# Redesigning a minibinder for an acyl-CoA thioesterase

The target is an acyl-CoA thioesterase from Planctomycetia.

Target sequence: MKGVKMLTHRVQLRIFDTDMLGHCHHLGPAMWFEEARNEIFEIFDPEMSREGWNLILVRMELDFKERIQFTQREIEVRTWISHLGRSSLHVSHGAYLKDGTCAALGGVAMVYFDFKAQKPMVIPESIREKLLQHLDENCPYRLRSEK

Starting minibinder: SEFPEFPPEPGYRLIIVPPNPNYENLTEEEKAAVRAEMEAEAQELIEEYGLSDPRIYIDDSGNLIVLGKAKDR

Structure prediction before any mutation:
Amino acid sequence: MKGVKMLTHRVQLRIFDTDMLGHCHHLGPAMWFEEARNEIFEIFDPEMSREGWNLILVRMELDFKERIQFTQREIEVRTWISHLGRSSLHVSHGAYLKDGTCAALGGVAMVYFDFKAQKPMVIPESIREKLLQHLDENCPYRLRSEK
Amino acid sequence: SEFPEFPPEPGYRLIIVPPNPNYENLTEEEKAAVRAEMEAEAQELIEEYGLSDPRIYIDDSGNLIVLGKAKDR
């Protein structure tokens, strides 16, 4: 488990990312984490086709740990697969300041899903093998199981 | 919605549970039953995570939204 590849992304803060308006973007870290998941989505669908989407979001969690100020300029998003089941996966993230402070943690639970049959599907072995490269069950954030 | 303006204070946890994909196709009676079930699920999440000062909302699209202060270990 040690040595599992952590995905990283840099986010340059803009004034809109630290939105001072009450209506616009409650979703700063959530948006950064969503963009960071694209690399995982490419494993499921290398064409990144919306029509080939076979994942549903079952739960999202977000812990706000520290305020993030525009003057910090840059956030590093770290991404792990925190759980990999037969038809499901959890993807976890952390937002880190340049000094290493963790400002936010979170993740999503997703299910590989057949929208026509309205039921879960088993993740194919070829996809599973690629996902396993990023599995780290000791990562800093894990969503609780449904049990 | 009654949710506070973004961002929440440090220490808060936000949990969003989307509806099943067929939610929009349900009758109003069926939607009401789903919303009642979501209220029960929200109480379980609050207890499981030990959230204080909880707020529970179900939006017009059927997303369950739970916000509460979590004690980080």

All structures and effects described here are computed predictions, and no binding has been measured.

## Round 1

Changing the binder by Pro4→Leu/Ile16→Val/Ala70→Ile is predicted to boost binding. Leu4, in the N-terminal loop, rests against target Leu27, a hydrophobic contact that proline did not make. Val16, in the first strand, preserves isoleucine's backbone hydrogen bond and packing with target Met60, while Ile70, in the third strand, only grazes target Asp63.

Elsewhere, binder Leu14 gains contact with target Phe64, binder Glu48 forms a salt bridge with target Arg144, and binder Phe6 loosens from target His26. The credit cannot be divided, and all three changes enter the baseline, the design each new variant is built from and compared with.

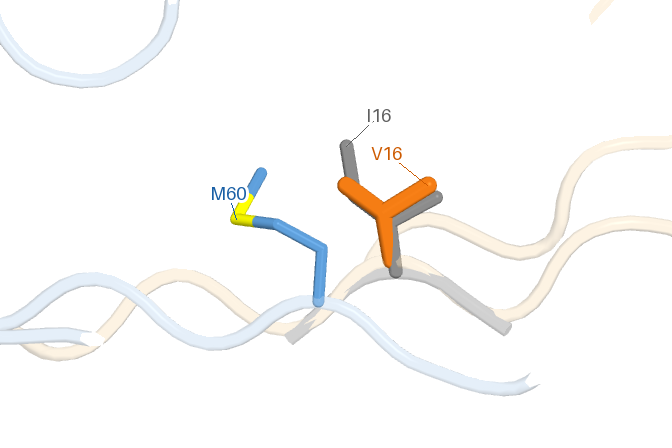
Ile16→Val beside target Met60, with the old side chain gray, the new one orange and target residues blue. Only one of the repeated predictions is pictured each time, with dashes for its possible hydrogen bonds; the text follows the consensus of the predictions, so the two can differ.

## Round 2

Phe3→Ile/Pro21→Arg/Ile70→Leu scores about level with the baseline, which is kept. Positions 3 and 70 were marginal contacts to begin with. In the loop after the first strand, Arg21 gives up proline's packing against target Ile56, Phe113 and Phe115, suggesting that this contact is dispensable.

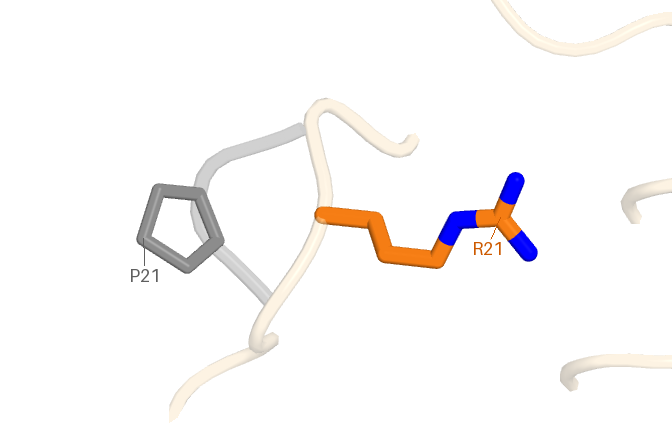
Pro21→Arg, with the old binder laid onto the new pose and no target residue near enough to draw.

## Round 3

The predicted effect of Arg13→Phe/Val16→Gln/Tyr49→Gln is strongly negative. No reliable pose emerges, so only the old contacts offer clues. On the first strand, Arg13 formed a salt bridge with target Asp63, which phenylalanine cannot do, and Val16 lay against target Met60, a poor neighbor for a polar amide. Tyr49, on the helix, hydrogen-bonded to target Glu61. The baseline stands.

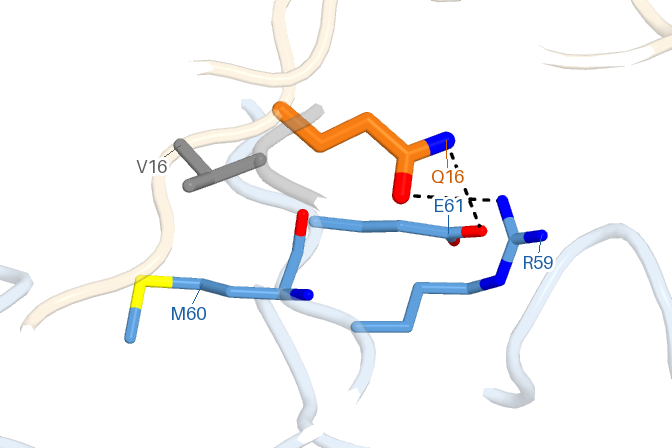
Val16→Gln with target Arg59, Met60 and Glu61.

## Round 4

Phe6→Gln/Pro8→Val/Leu45→Ile scores above the baseline. In the N-terminal loop, Gln6 makes a hydrogen bond involving the backbone with target His26, which phenylalanine only brushed. Val8 takes over proline's packing against target His26 and Phe64, and Ile45, on the helix, lightly touches target Arg59.

Binder Arg13 and Tyr49 gain hydrogen bonds to target Tyr141 and Arg59, respectively, while binder Pro21 loses target Phe115. The added polar contacts may explain the gain. This variant becomes the baseline.

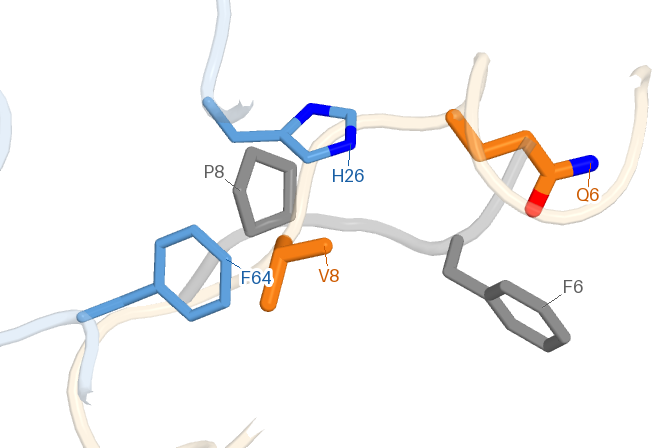
Pro8→Val and Phe6→Gln with target His26 and Phe64.

## Round 5

Pro7→Thr/Val16→Trp/Tyr49→Lys is predicted to diminish binding sharply, and is dropped. The variant has no dependable pose. Binder Pro7 had little contact to lose, but tryptophan may be too bulky for valine's place against target Met60. Lysine at 49 would also bring a positive charge near target Arg59 and Arg144.

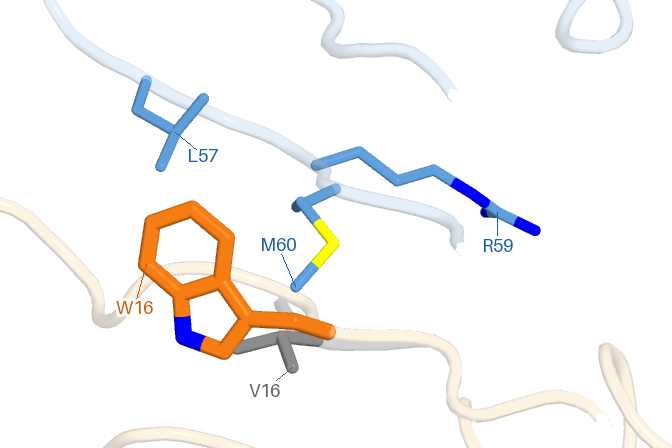
Val16→Trp with target Leu57, Arg59 and Met60, the variant laid onto the earlier design's pose.

## Round 6

With Glu9→Leu/Leu14→Thr/Ile15→Glu, the design scores far below the baseline. Its placement on the target is uncertain. Binder Glu9 was peripheral, whereas Leu14 packed against target Phe64 and Ile15 lay across target Arg59 and Glu61. Threonine offers less hydrophobic surface, and glutamate may be repelled by target Glu61. None of these changes is kept.

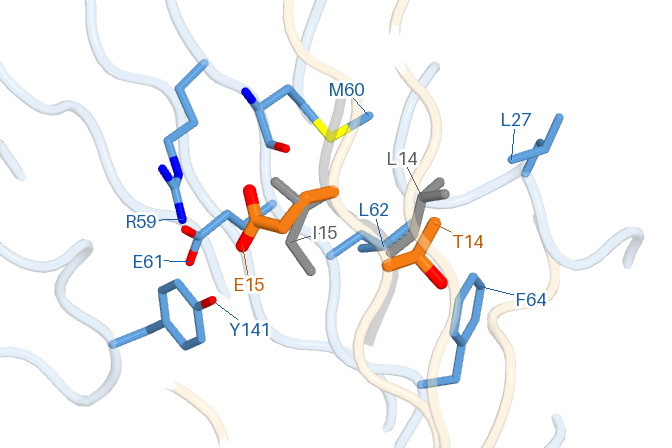
Leu14→Thr and Ile15→Glu near target Arg59, Glu61, Leu62 and Phe64, the variant laid onto the earlier design's pose.

## Round 7

Pro7→Glu/Pro10→Met/Tyr12→Ile has a negative predicted effect, and the baseline holds. The new contacts do little to explain this. Glu7 gains a salt bridge with target Arg67, Met10 adds target Phe64 to proline's contacts with target Lys65, Glu66 and Arg67, and Ile12 retains the backbone bond to target Phe64. Binder Arg13 does lose its hydrogen bond to target Tyr141, and removing two prolines may leave the loop less rigid.

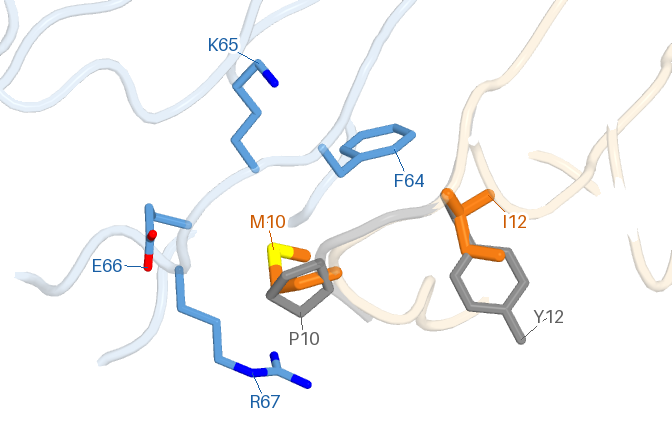
Pro10→Met and Tyr12→Ile with target Phe64, Lys65, Glu66 and Arg67.

## Round 8

Glu5→Gln/Arg13→Ala/Pro21→Met scores below the baseline and is set aside. Ala13 cannot supply arginine's salt bridge to target Asp63 or its hydrogen bond to target Tyr141. Met21 leaves target Ile56 and Phe113, and Gln5 remains marginal. The N-terminal loop forms new backbone bonds with target His26 and Leu27, but these do not compensate. Since Pro21 was replaced without net cost in round 2, losing Arg13 is the likelier cause.

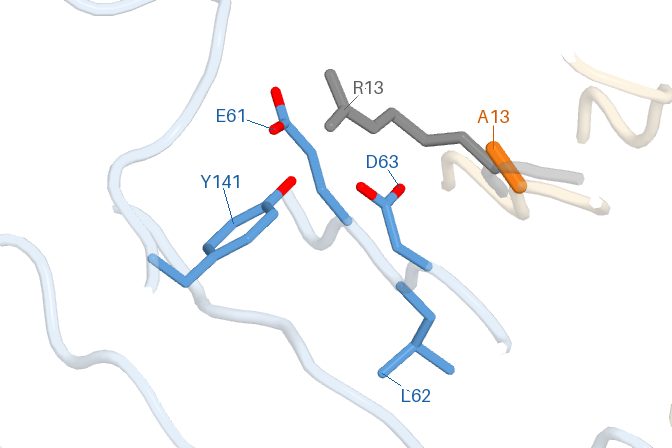
Arg13→Ala with target Glu61, Leu62, Asp63 and Tyr141.

## Round 9

For Arg13→Tyr/Leu14→Lys/Pro18→Gly, the predicted effect is heavily negative. No trustworthy pose is found. Tyrosine removes the charge that paired with target Asp63, lysine puts a charge where leucine met target Phe64, and glycine has no side chain to replace proline's against target Leu57 and Val58. Any of these could contribute, and the baseline is unchanged.

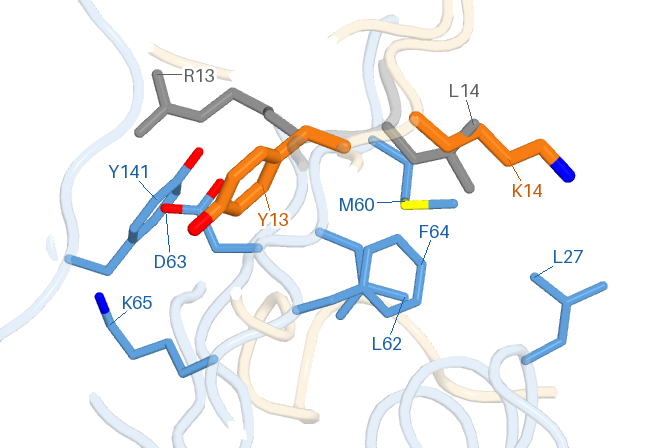
Arg13→Tyr and Leu14→Lys near target Leu62, Asp63, Phe64 and Tyr141, the variant laid onto the earlier design's pose.

## Round 10

Gln6→Leu/Leu14→Asn/Leu67→Ala is predicted to diminish binding greatly. The binder shifts on the target. Asn14 keeps the backbone bond to target Leu62 but no longer packs against target Phe64, suggesting that strand pairing needs support from a hydrophobic side chain here. Leu6 trades the hydrogen bond with target His26 for packing, and Ala67, in the third strand, loses a faint contact with target Phe64. The variant is discarded.

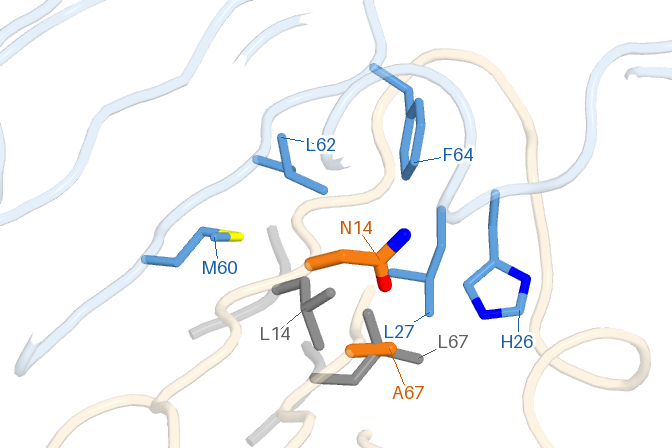
Leu14→Asn and Leu67→Ala with target His26, Leu27, Met60, Leu62 and Phe64.

## Round 11

Pro10→Ser/Arg13→Ala/Asn22→Val scores far below the baseline, which stays in place. Ser10 holds on to target Lys65 but lets go of target Glu66 and Arg67, and Ala13 again forfeits target Asp63 and Tyr141. Val22 settles against target Gln118, and binder Arg73 picks up a salt bridge with target Asp63, without rescuing the design. The drop exceeds that of round 8, so the smaller side chain at 10 may add to the cost.

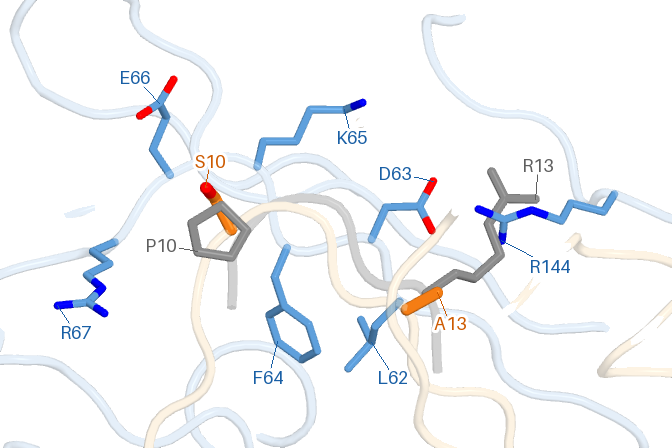
Pro10→Ser and Arg13→Ala with target Asp63, Lys65, Glu66 and Arg67.

## Round 12

The predicted effect of Leu4→Val/Val16→Leu/Val17→Gln is negative. The shorter Val4 loses both the packing against target Leu27 and the backbone hydrogen bond to target His26. On the first strand, Leu16 preserves the contacts with target Met60, and Gln17 adds a hydrogen bond to target Arg59. Position 4 is the most visible loss, although leucine's weaker preference for strands could also matter at 16. The baseline is retained.

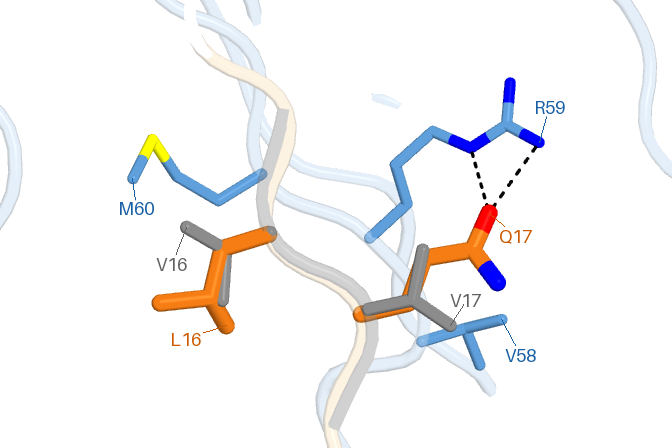
Val16→Leu and Val17→Gln with target Val58, Arg59 and Met60.

## Round 13

Leu4→Tyr/Leu14→Val/Tyr49→Phe is predicted to diminish binding and is not carried forward. Tyr4 still meets target Leu27 but loses the bond to target His26. Phe49, lacking the hydroxyl, cannot hydrogen-bond to target Arg59 and Glu61. Binder Arg13 also leaves target Tyr141 and sits near the like charge of target Arg144. Val14 keeps leucine's contacts, which may be why the decline is milder than in rounds with a polar residue there.

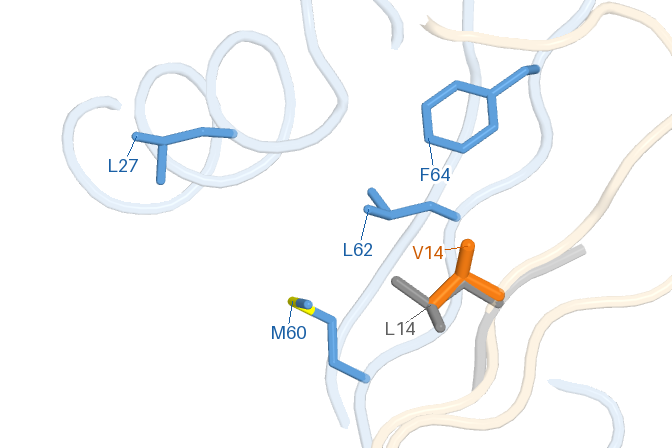
Leu14→Val with target Leu27, Met60, Leu62 and Phe64.

## Round 14

Val8→Met/Glu9→Arg/Tyr49→Gln leaves predicted binding essentially unchanged, so the baseline remains. The N-terminal loop rearranges: Met8 reaches target Cys24, His25, Pro29 and Ile68 as well as valine's former partners, and Arg9 engages target His26. Meanwhile, Gln49 loses tyrosine's hydrogen bonds, and binder Arg13 loses its bond to target Tyr141. Gains and losses may cancel. The result also suggests that Tyr49→Gln alone does not account for round 3.

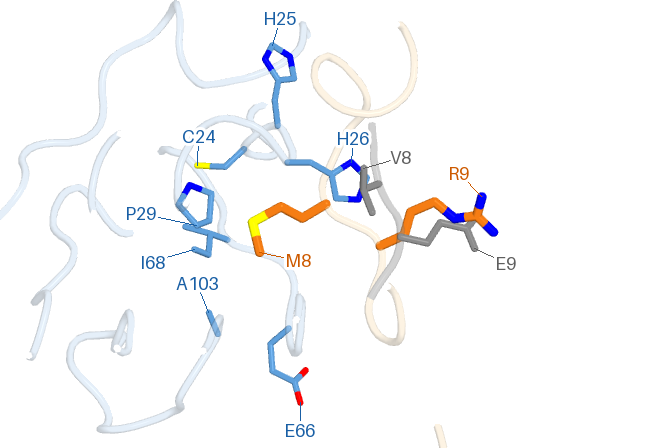
Val8→Met and Glu9→Arg near target Cys24, His25, His26, Pro29 and Ile68, with the old binder laid onto the new pose.

## Round 15

Glu5→Leu/Pro10→Asn/Tyr12→Phe scores far below the baseline and is dropped. The binder cannot be placed with confidence. Glu5 only skimmed target His25 and His26, and Tyr12 bound target Phe64 through its backbone. Replacing Pro10, which packed along target Lys65 to Arg67 and presumably stiffened the approach to the strand, is a plausible but unproven cause.

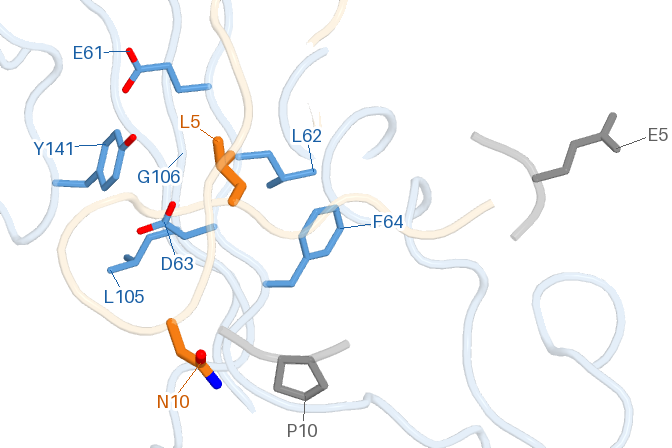
Glu5→Leu and Pro10→Asn with target residues including Asp63, Phe64 and Tyr141, the variant laid onto the earlier design's pose.

## Round 16

Gln6→Phe/Glu9→Ile/Glu48→Gln has a large negative predicted effect. Phe6 loses the hydrogen bond to target His26, and Ile9 stays peripheral. On the helix, the neutral Gln48 still lies against target Arg144 but loses glutamate's salt bridge and hydrogen bond. Binder Arg13 also parts from target Tyr141. These lost polar contacts probably share the cost, and the baseline stands.

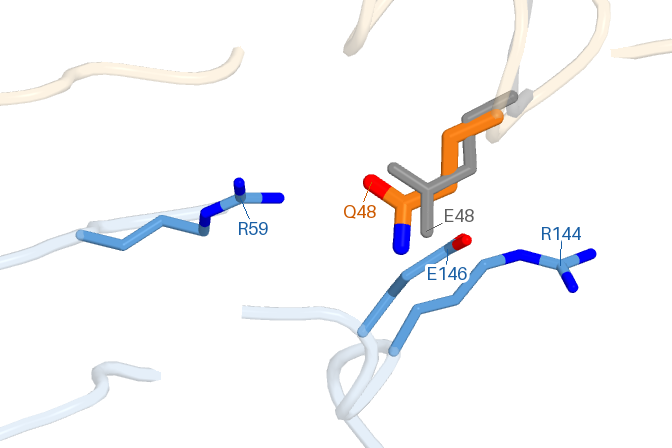
Glu48→Gln with target Arg59, Arg144 and Glu146.

## What the predictions favor

The best design is the baseline from round 4, carrying Pro4→Leu/Phe6→Gln/Pro8→Val/Ile16→Val/Leu45→Ile/Ala70→Ile. It scores far above the starting design, with a confidently predicted interface.

Final sequence: SEFLEQPVEPGYRLIVVPPNPNYENLTEEEKAAVRAEMEAEAQEIIEEYGLSDPRIYIDDSGNLIVLGKIKDR

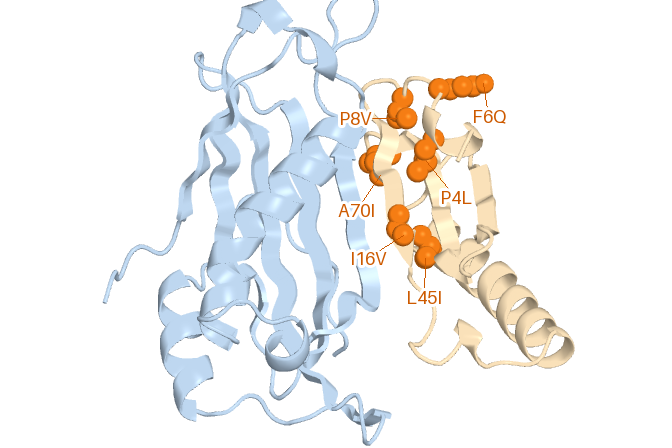
The whole final complex, with the target pale blue, the binder pale orange and side chains that differ from the start as orange spheres.

Because changes came in groups, the preferences at single positions are inferences. The predictions favor a binder strand, residues 11 to 16, that pairs backbone to backbone with target Met60, Leu62 and Phe64. It suits leucine at 14 against target Phe64 and a compact hydrophobic residue such as valine at 16 against target Met60. Between them, Ile15 covers target Arg59 and Glu61. Arginine is favored at 13, pairing with target Asp63, and every variant that replaces it scores lower.

In the binder's loops, the predictions favor leucine at 4 for target Leu27, glutamine at 6 for target His26, a hydrophobic residue at 8 for target His26 and Phe64, and prolines at 10 and 18. On the helix, they favor an acidic residue at 48 facing target Arg144. Tyr49 adds hydrogen bonds to target Arg59 and Glu61, although it appears more replaceable, as does Pro21.

The changes to avoid are polar or charged residues at 14, polar or very bulky ones at 16, and the loss of Arg13, Pro10 or the charge at 48. New peripheral contacts generally do not make up for these losses in predicted binding.